Designing an antibody against a HicA family toxin

The site on this type II toxin-antitoxin system HicA family toxin, from the PVC group, posed a mixed chemical problem. Lysines and arginines lay beside hydrophobic side chains and strand backbone, so a binder had to cover nonpolar surface without stranding charges or hydrogen-bonding groups. All structures and binding outcomes here were computed, and none was measured.

Target sequence: MVRRQAIFQTSLSRQREQKRPSTKGRQVLAALLRIGWTIKRQVGSHQLLEKAGWSDFVFAFHDREEIGPKMLSRIAKKTGLRPEDL

Starting antibody Fv, numbered sequentially along each chain: VH: QVQLVQSGAEVKKPGSSVKVSCKASGGNLDNSLISWVRQAPGQGLEWMGGILFQIGRTNYAQKFQGRVTITADESTSTAYMELSSLRSEDTAVYYCARLDFGQPDPSGSFISGFDIWGQGTTVTVSS VL: QSALTQPASVSASPGQSITISCTGTSSDVGQLKYVSWYQQHPGKAPKLLIFDVSKRPSGVSHRFSGSKSGNTASLTISGLQAEDEADYYCASFDSGDKIVFGTGTKVTVL

Predicted starting complex, target first:
């Protein structure tokens, strides 16, 4: 039985009662820095990040902004960020 | 040298949609914000929204929220803007423009402005 | 209404200097961070003249200069020439990383 939808709905319901893994901009940025990305340039909430062996990456999320699973997947594809790094 | 080339002029009926393309040639858009800016006849510039090309993150002007959709195709270096539920007041020239985070000026700052513009696409909405 | 207000028109004779103001009218853009200026000739796309308040991209004449004081940014065109007759727009980021263009100024060379 595929439980993908049920797992997703259950996860959403539990956010009201318990601490959901919150993936805010500041937490994603901190994780990128921990796995070896460095800030090359910054203007406001826009940061150009660099890491050897990777193309540069523009991170443009406010510190308190919630970053959803689809956007996290796109960031992961471009940066090598893994769920365990968060 | 990077150029932005837009699709051709469109004539549309009220209530329909239009989709305009903006393709980079002579380079890529990897570190770019691509914005869409329109100008009605005799009027000023109006920002509609933009997309961070690399990850597809969008930001829309409140006026257009719900009617505009901006997308990117990384494999072809092309951005798209679709405006739905067209009205006569949507008659305008539509520009795409690049803001590139990857090119520092010699002083180490970003070029924090739109340094490359497409040629514009005229959209006429009439019954 | 735009939160960045410019005079509707400015005119002067060749060789004179003009200044175009751009004033923030809301808290979102009143600090005028990362102000840029654009020139637009009739029927043409806009062209970047100034970014980050006062910096010129390569290929823009030193006759164009930018500055800021308080909630007003300014574009100065010195040594006015016939080809400077155009529309001019300021732009800035607001607090939500959206872009606001000024109301535009038509420059007429007499």
């Amino acid at each position: 039985m595929v439980r993908r939808q049920a797992i997703f709905q259950t996860s959403l319901s539990r956010q009201r009662e318990q601490k959901r893994p919150s993936t805010k901009g500041r937490q994603v940025l901190a994780a990128l820095l921990r796995i070896g990305w460095t800030i090359k340039r910054q203007v406001g909430s826009h940061q150009l990040l660099e890491k050897a062996g990777w193309s540069d990456f523009v991170f443009a999320f406010h510190d308190r902004e919630e970053i959803g699973p689809k956007m996290l997947s796109r960031i992961a594809k471009k940066t090598g960020l893994r769920p365990e790094d968060l | 040298q990077v150029q932005l080339v837009q699709s051709g002029a469109e004539v549309k009926k009220p209530g329909s949609s239009v989709k305009v393309s903006c393709k980079a040639s002579g380079g890529n858009l990897d570190n770019s914000l691509i914005s869409w800016v329109r100008q009605a006849p005799g009027q000023g510039l109006e920002w509609m929204g933009g997309i961070l090309f690399q990850i597809g993150r969008t930001n829309y002007a409140q006026k257009f929220q719900g009617r505009v959709t901006i997308t990117a195709d990384e494999s072809t270096s092309t951005a798209y803007m679709e405006l739905s539920s067209l009205r006569s007041e949507d008659t305008a020239v539509y520009y795409c423009a690049r803001l590139d985070f990857g090119q520092p000026d010699p002083s180490g700052s970003f070029i924090s402005g739109f340094d490359i513009w497409g040629q514009g696409t005229t959209v006429t909405v009439s019954s | 209404q735009s939160a960045l207000t410019q005079p509707a028109s400015v005119s002067a004779s060749p060789g004179q200097s003009i200044t175009i103001s751009c004033t923030g009218t809301s808290s979102d853009v009143g600090q005028l961070k990362y102000v840029s200026w654009y020139q637009q000739h009739p029927g043409k796309a806009p062209k970047l003249l100034i970014f980050d308040v006062s910096k010129r991209p390569s290929g823009v004449s030193h006759r164009f200069s930018g500055s800021k004081s308080g909630n007003t940014a300014s574009l100065t065109i010195s040594g006015l020439q016939a080809e400077d007759e155009a529309d001019y727009y300021c732009a800035s980021f607001d607090s939500g990383d959206k872009i606001v263009f000024g109301t535009g100024t038509k420059v007429t060379v007499l």

At the start, heavy-chain CDR-H2 lay against target F57, F61, M71 and R74, while CDR-H3 covered target R41, V43, H46 and V58. Each variant was compared with the parent sequence, meaning the best design up to that point.

1. Heavy-chain F110Y likely left complex formation unaffected. The CDR-H3 phenylalanine had packed against target R41 and V43. Tyrosine kept the R41 packing and added hydrogen bonds to target K40 and R41, but lost V43. Polar gains may have offset the hydrophobic loss, and the parent sequence stayed.

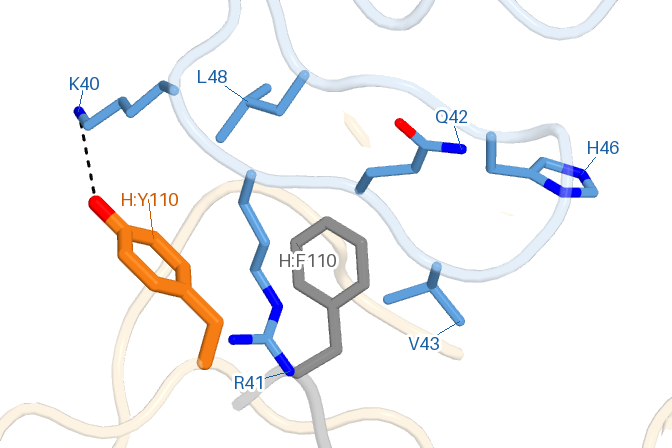
Heavy-chain F110Y near target K40, R41 and V43, with the old side chain gray, the new one orange and target residues blue. Here and below, any dashes link polar atoms that lie close in one sampled model; the text counts only contacts that most of the models share.

2. It seemed that heavy-chain L52P with light-chain S95T left predicted affinity lower. Proline settled against target A60, which leucine had only grazed, and threonine lost a faint contact with target H62. Nearby, heavy-chain Q54 gave up its hydrogen bonds to the backbone of target D56 and V58, gaining one to R74. Proline may have reshaped CDR-H2, but neither change was tested alone. Both were dropped.

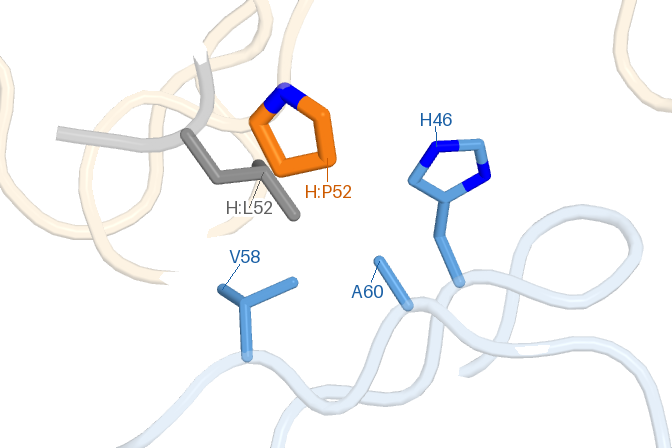
Heavy-chain L52P with target H46, V58 and A60.

3. Computationally, the binder carrying light-chain S95A bound comparably to the parent sequence. Serine and alanine at this CDR-L3 position both just brushed target H62, suggesting that the hydroxyl contributed little. The change was not kept.

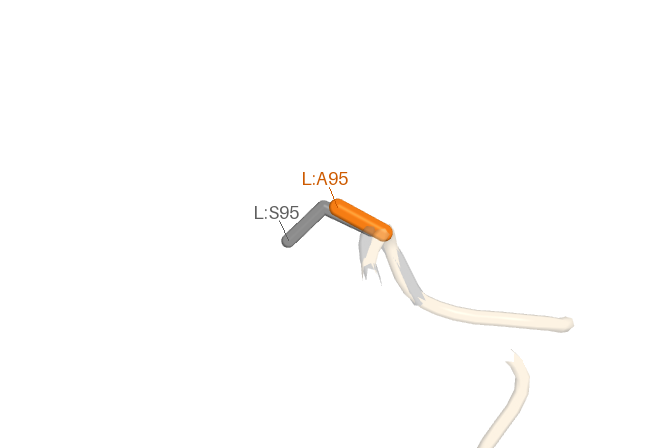
Light-chain S95A, with no target residue close enough to be drawn.

4. The short version for heavy-chain R57K with light-chain P57L was likely better binding. Lysine did what arginine had done in CDR-H2: it formed a salt bridge with target E65, hydrogen-bonded to the A60 backbone and packed against F61 and M71. Both residues offer a greasy stem with a positive tip. The light-chain position, in CDR-L2, had no lasting target contact before or after. The contacts did not explain the gain, and the pair entered the parent sequence together.

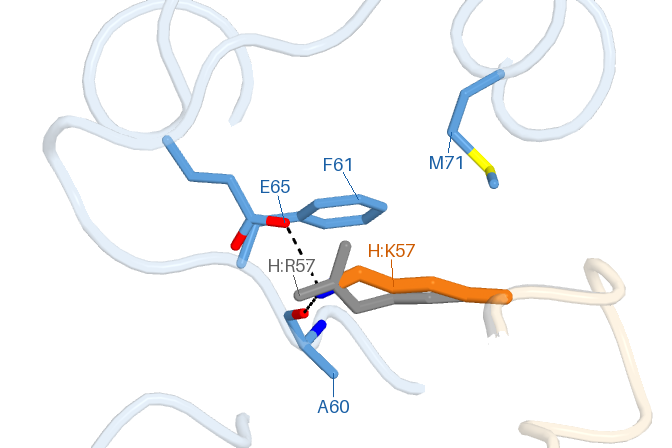
Heavy-chain R57K with target A60, F61, E65 and M71.

5. Heavy-chain G108D likely made no difference to complex formation. An acid in CDR-H3 might have paired with target R41, but aspartate, like glycine, only skimmed it. The parent sequence stayed.

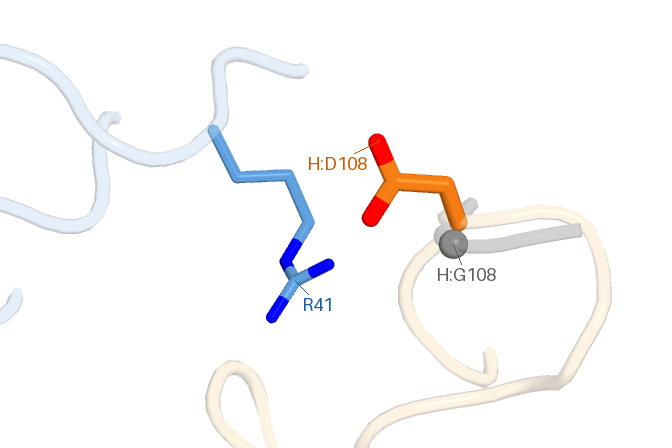
Heavy-chain G108D with target R41.

6. Heavy-chain G108K appeared to leave predicted affinity where it was. Lysine made no stable target contact, although light-chain Y34 gained a hydrogen bond to the backbone of target G44. Tolerance of either charge suggested that this position was peripheral. Glycine was retained.

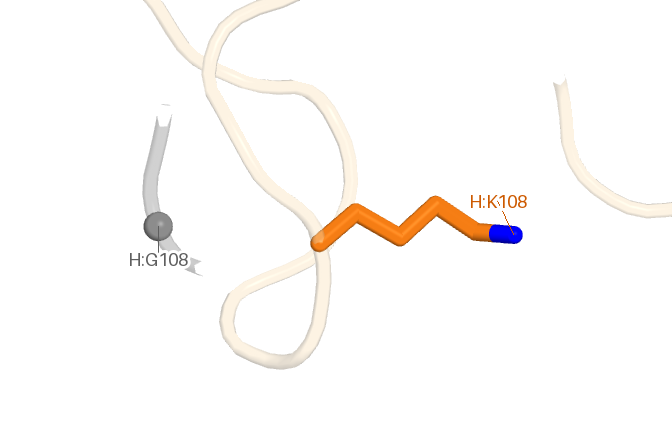
Heavy-chain G108K, with the old binder laid onto the new pose and no target residue close enough to be drawn.

7. In the model, the binder carrying heavy-chain Q54H and light-chain S95Y bound about as well as the parent sequence. Glutamine had hydrogen-bonded to the backbone of target D56 and packed against F57 and K78. Histidine kept F57, packed against V58 and bonded to its backbone, plausibly filling a similar polar role. The light-chain tyrosine merely grazed target S45. Neither change was kept.

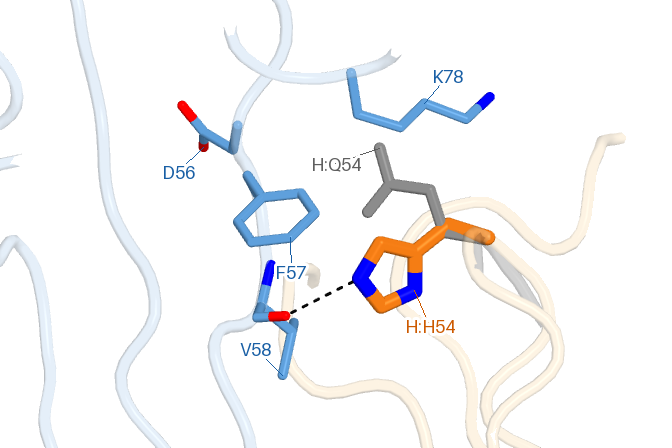
Heavy-chain Q54H with target D56, F57, V58 and K78.

8. For heavy-chain P104G, the short version was likely no change in binding. The CDR-H3 proline had rested against target R41, and glycine gave up that contact, which therefore seemed dispensable. The parent sequence stayed.

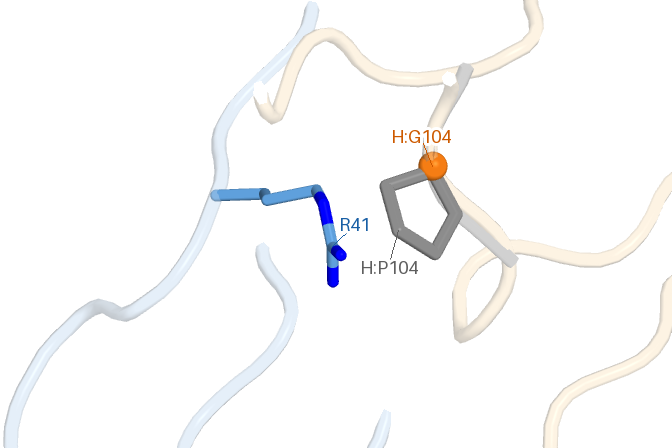
Heavy-chain P104G with target R41.

9. Heavy-chain G56E/P104A likely favored complex formation. Glutamate in CDR-H2 only brushed target R74, as glycine had, and alanine touched target R41 more lightly than proline. Meanwhile, heavy-chain F101 gained a backbone hydrogen bond to R41. A shift in CDR-H3 or longer-range attraction between glutamate and the basic site could have helped, but the two changes were not separated. Both were carried forward.

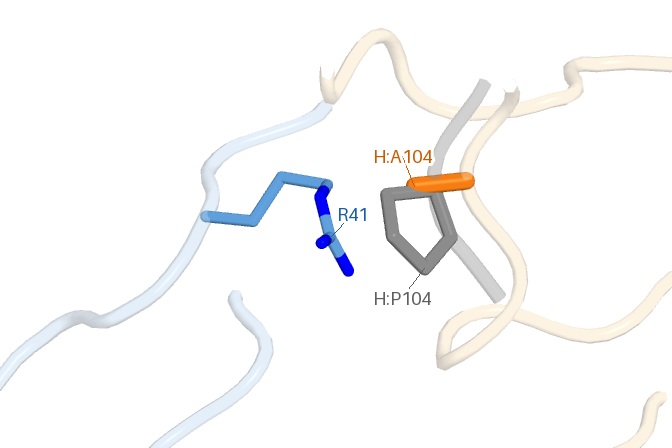
Heavy-chain P104A with target R41.

10. It seemed that heavy-chain F110M left predicted affinity unchanged. Methionine packed against target R41 and V43 just as phenylalanine had. Together with the tyrosine variant, this suggested that bulk mattered here more than a particular ring. Phenylalanine stayed.

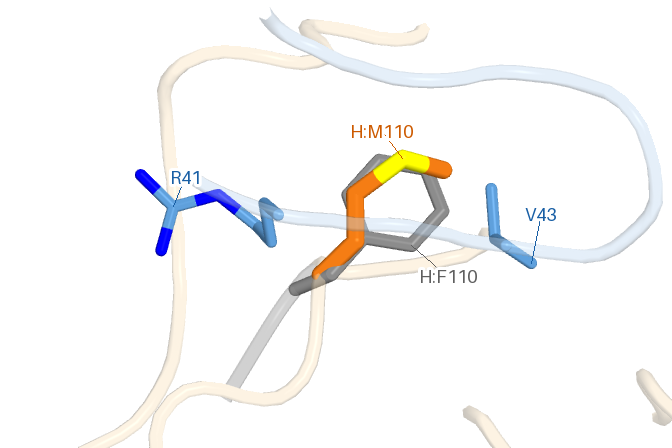
Heavy-chain F110M with target R41 and V43.

11. Computationally, the binder carrying heavy-chain I55L/G102A bound on a par with the parent sequence. Leucine preserved the packing against target F57, F61, M71 and R74 and added I75, while alanine packed against target L48. Heavy-chain I111 gained a backbone hydrogen bond to target R41, but heavy-chain Q54 lost its hold on target D56, F57 and V58. Gains and losses may have canceled, and neither change was kept.

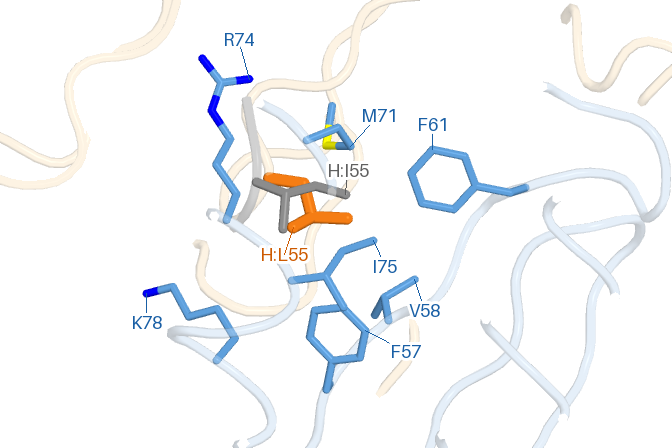
Heavy-chain I55L with target F57, V58, F61, M71, R74, I75 and K78.

12. The verdict on heavy-chain L99F was likely better binding. Leucine had made no consistent target contact, and phenylalanine only lightly touched target R41 and V43. Its CDR-H3 neighbors changed more: heavy-chain F101 gained packing against target V43, while heavy-chain F110 traded V43 for K40 and L48. The larger ring probably acted indirectly, by bracing the loop against the target's strands. It joined the parent sequence.

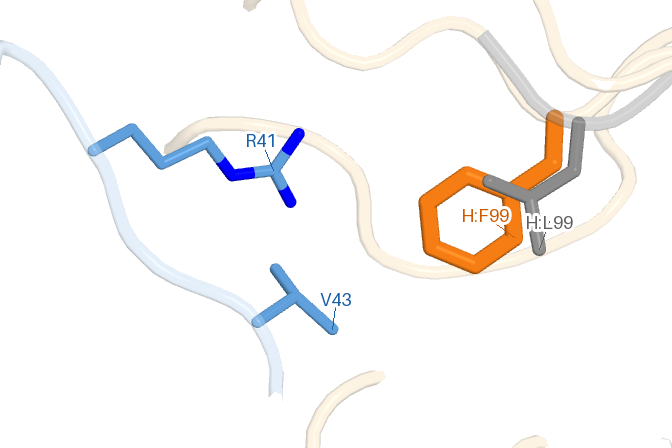
Heavy-chain L99F with target R41 and V43.

13. Heavy-chain G102R likely left complex formation unaffected. Glycine had grazed target R41 and L48, whereas arginine lay against L48 and D56 without forming a salt bridge. Heavy-chain N31 gained a hydrogen bond to the backbone of target D56, and light-chain Y34 lost packing against target G44. The position evidently had room for a long side chain, but glycine was retained.

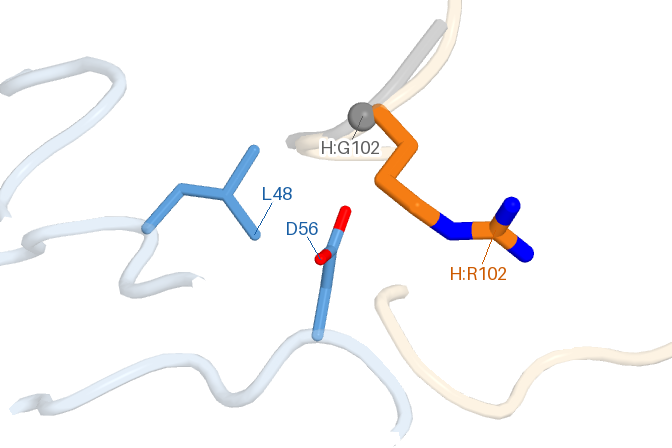
Heavy-chain G102R with target L48 and D56.

14. Heavy-chain I111D appeared to leave predicted affinity lower. The CDR-H3 isoleucine had made a backbone hydrogen bond to target R41, whereas aspartate held no stable target contact. Heavy-chain F110 also lost target L48, and light-chain Y34 lost target G44. Since aspartate has the same backbone groups, the hydrophobic side chain had probably helped position the loop. The change was discarded.

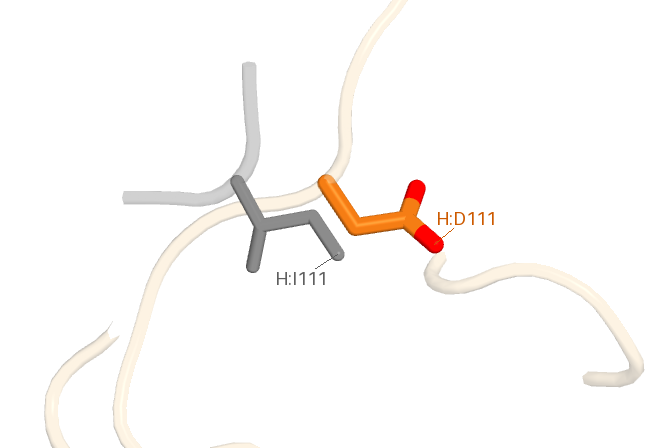
Heavy-chain I111D, with the old binder laid onto the new pose and no target residue close enough to be drawn.

15. In the model, the binder carrying heavy-chain I55L alone bound comparably to the parent sequence. Leucine again kept the hydrophobic packing and the backbone hydrogen bond to target R74, and reached I75. Either branched side chain seemed to suit this patch, and isoleucine stayed.

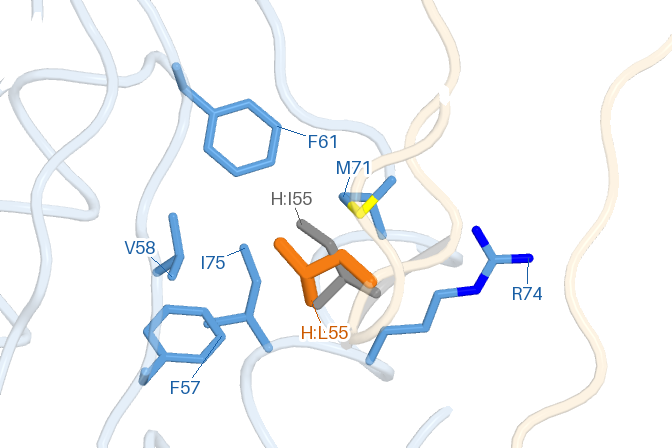
Heavy-chain I55L with target F57, V58, F61, M71, R74 and I75.

The best design was variant 12, carrying heavy-chain G56E/R57K/L99F/P104A and light-chain P57L. It was predicted to bind far better than the starting antibody, with a confidently modelled interface.

Final sequence: VH: QVQLVQSGAEVKKPGSSVKVSCKASGGNLDNSLISWVRQAPGQGLEWMGGILFQIEKTNYAQKFQGRVTITADESTSTAYMELSSLRSEDTAVYYCARFDFGQADPSGSFISGFDIWGQGTTVTVSS VL: QSALTQPASVSASPGQSITISCTGTSSDVGQLKYVSWYQQHPGKAPKLLIFDVSKRLSGVSHRFSGSKSGNTASLTISGLQAEDEADYYCASFDSGDKIVFGTGTKVTVL

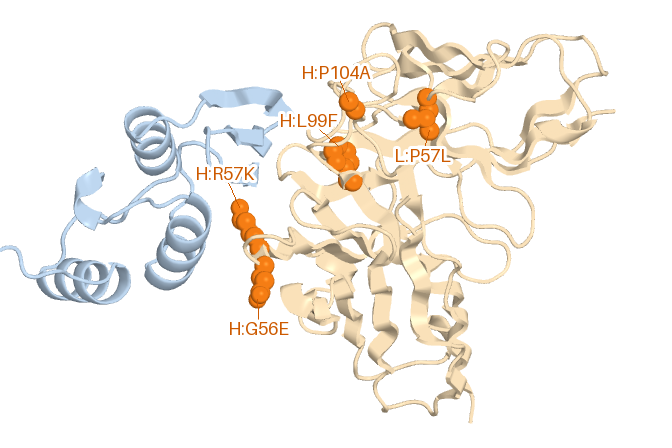
The final complex, with the target pale blue, the binder pale orange and side chains that differ from the start as orange spheres.

For this target, the predictions favored two hydrophobic anchors edged with polar contacts. In CDR-H2, these called for isoleucine or leucine at heavy-chain 55 against target F57, F61 and M71, a long cation at 57 for target E65, and a polar residue at 54 for the strand backbone. In CDR-H3, they favored phenylalanine at heavy-chain 99, a bulky residue at 110 and isoleucine at 111, with backbone hydrogen bonds to target R41. Heavy-chain F101 over target V43, H46 and V58, the salt bridge from heavy-chain E74 to target K78, and light-chain Y34 and D97 around target V43 to H46 also carried the modelled interface, but were never varied.

The predictions argued against aspartate at heavy-chain 111 and, less certainly, proline at heavy-chain 52. New charges at heavy-chain 102 or 108 brought no predicted benefit, and extra contacts alone were an unreliable guide to improvement.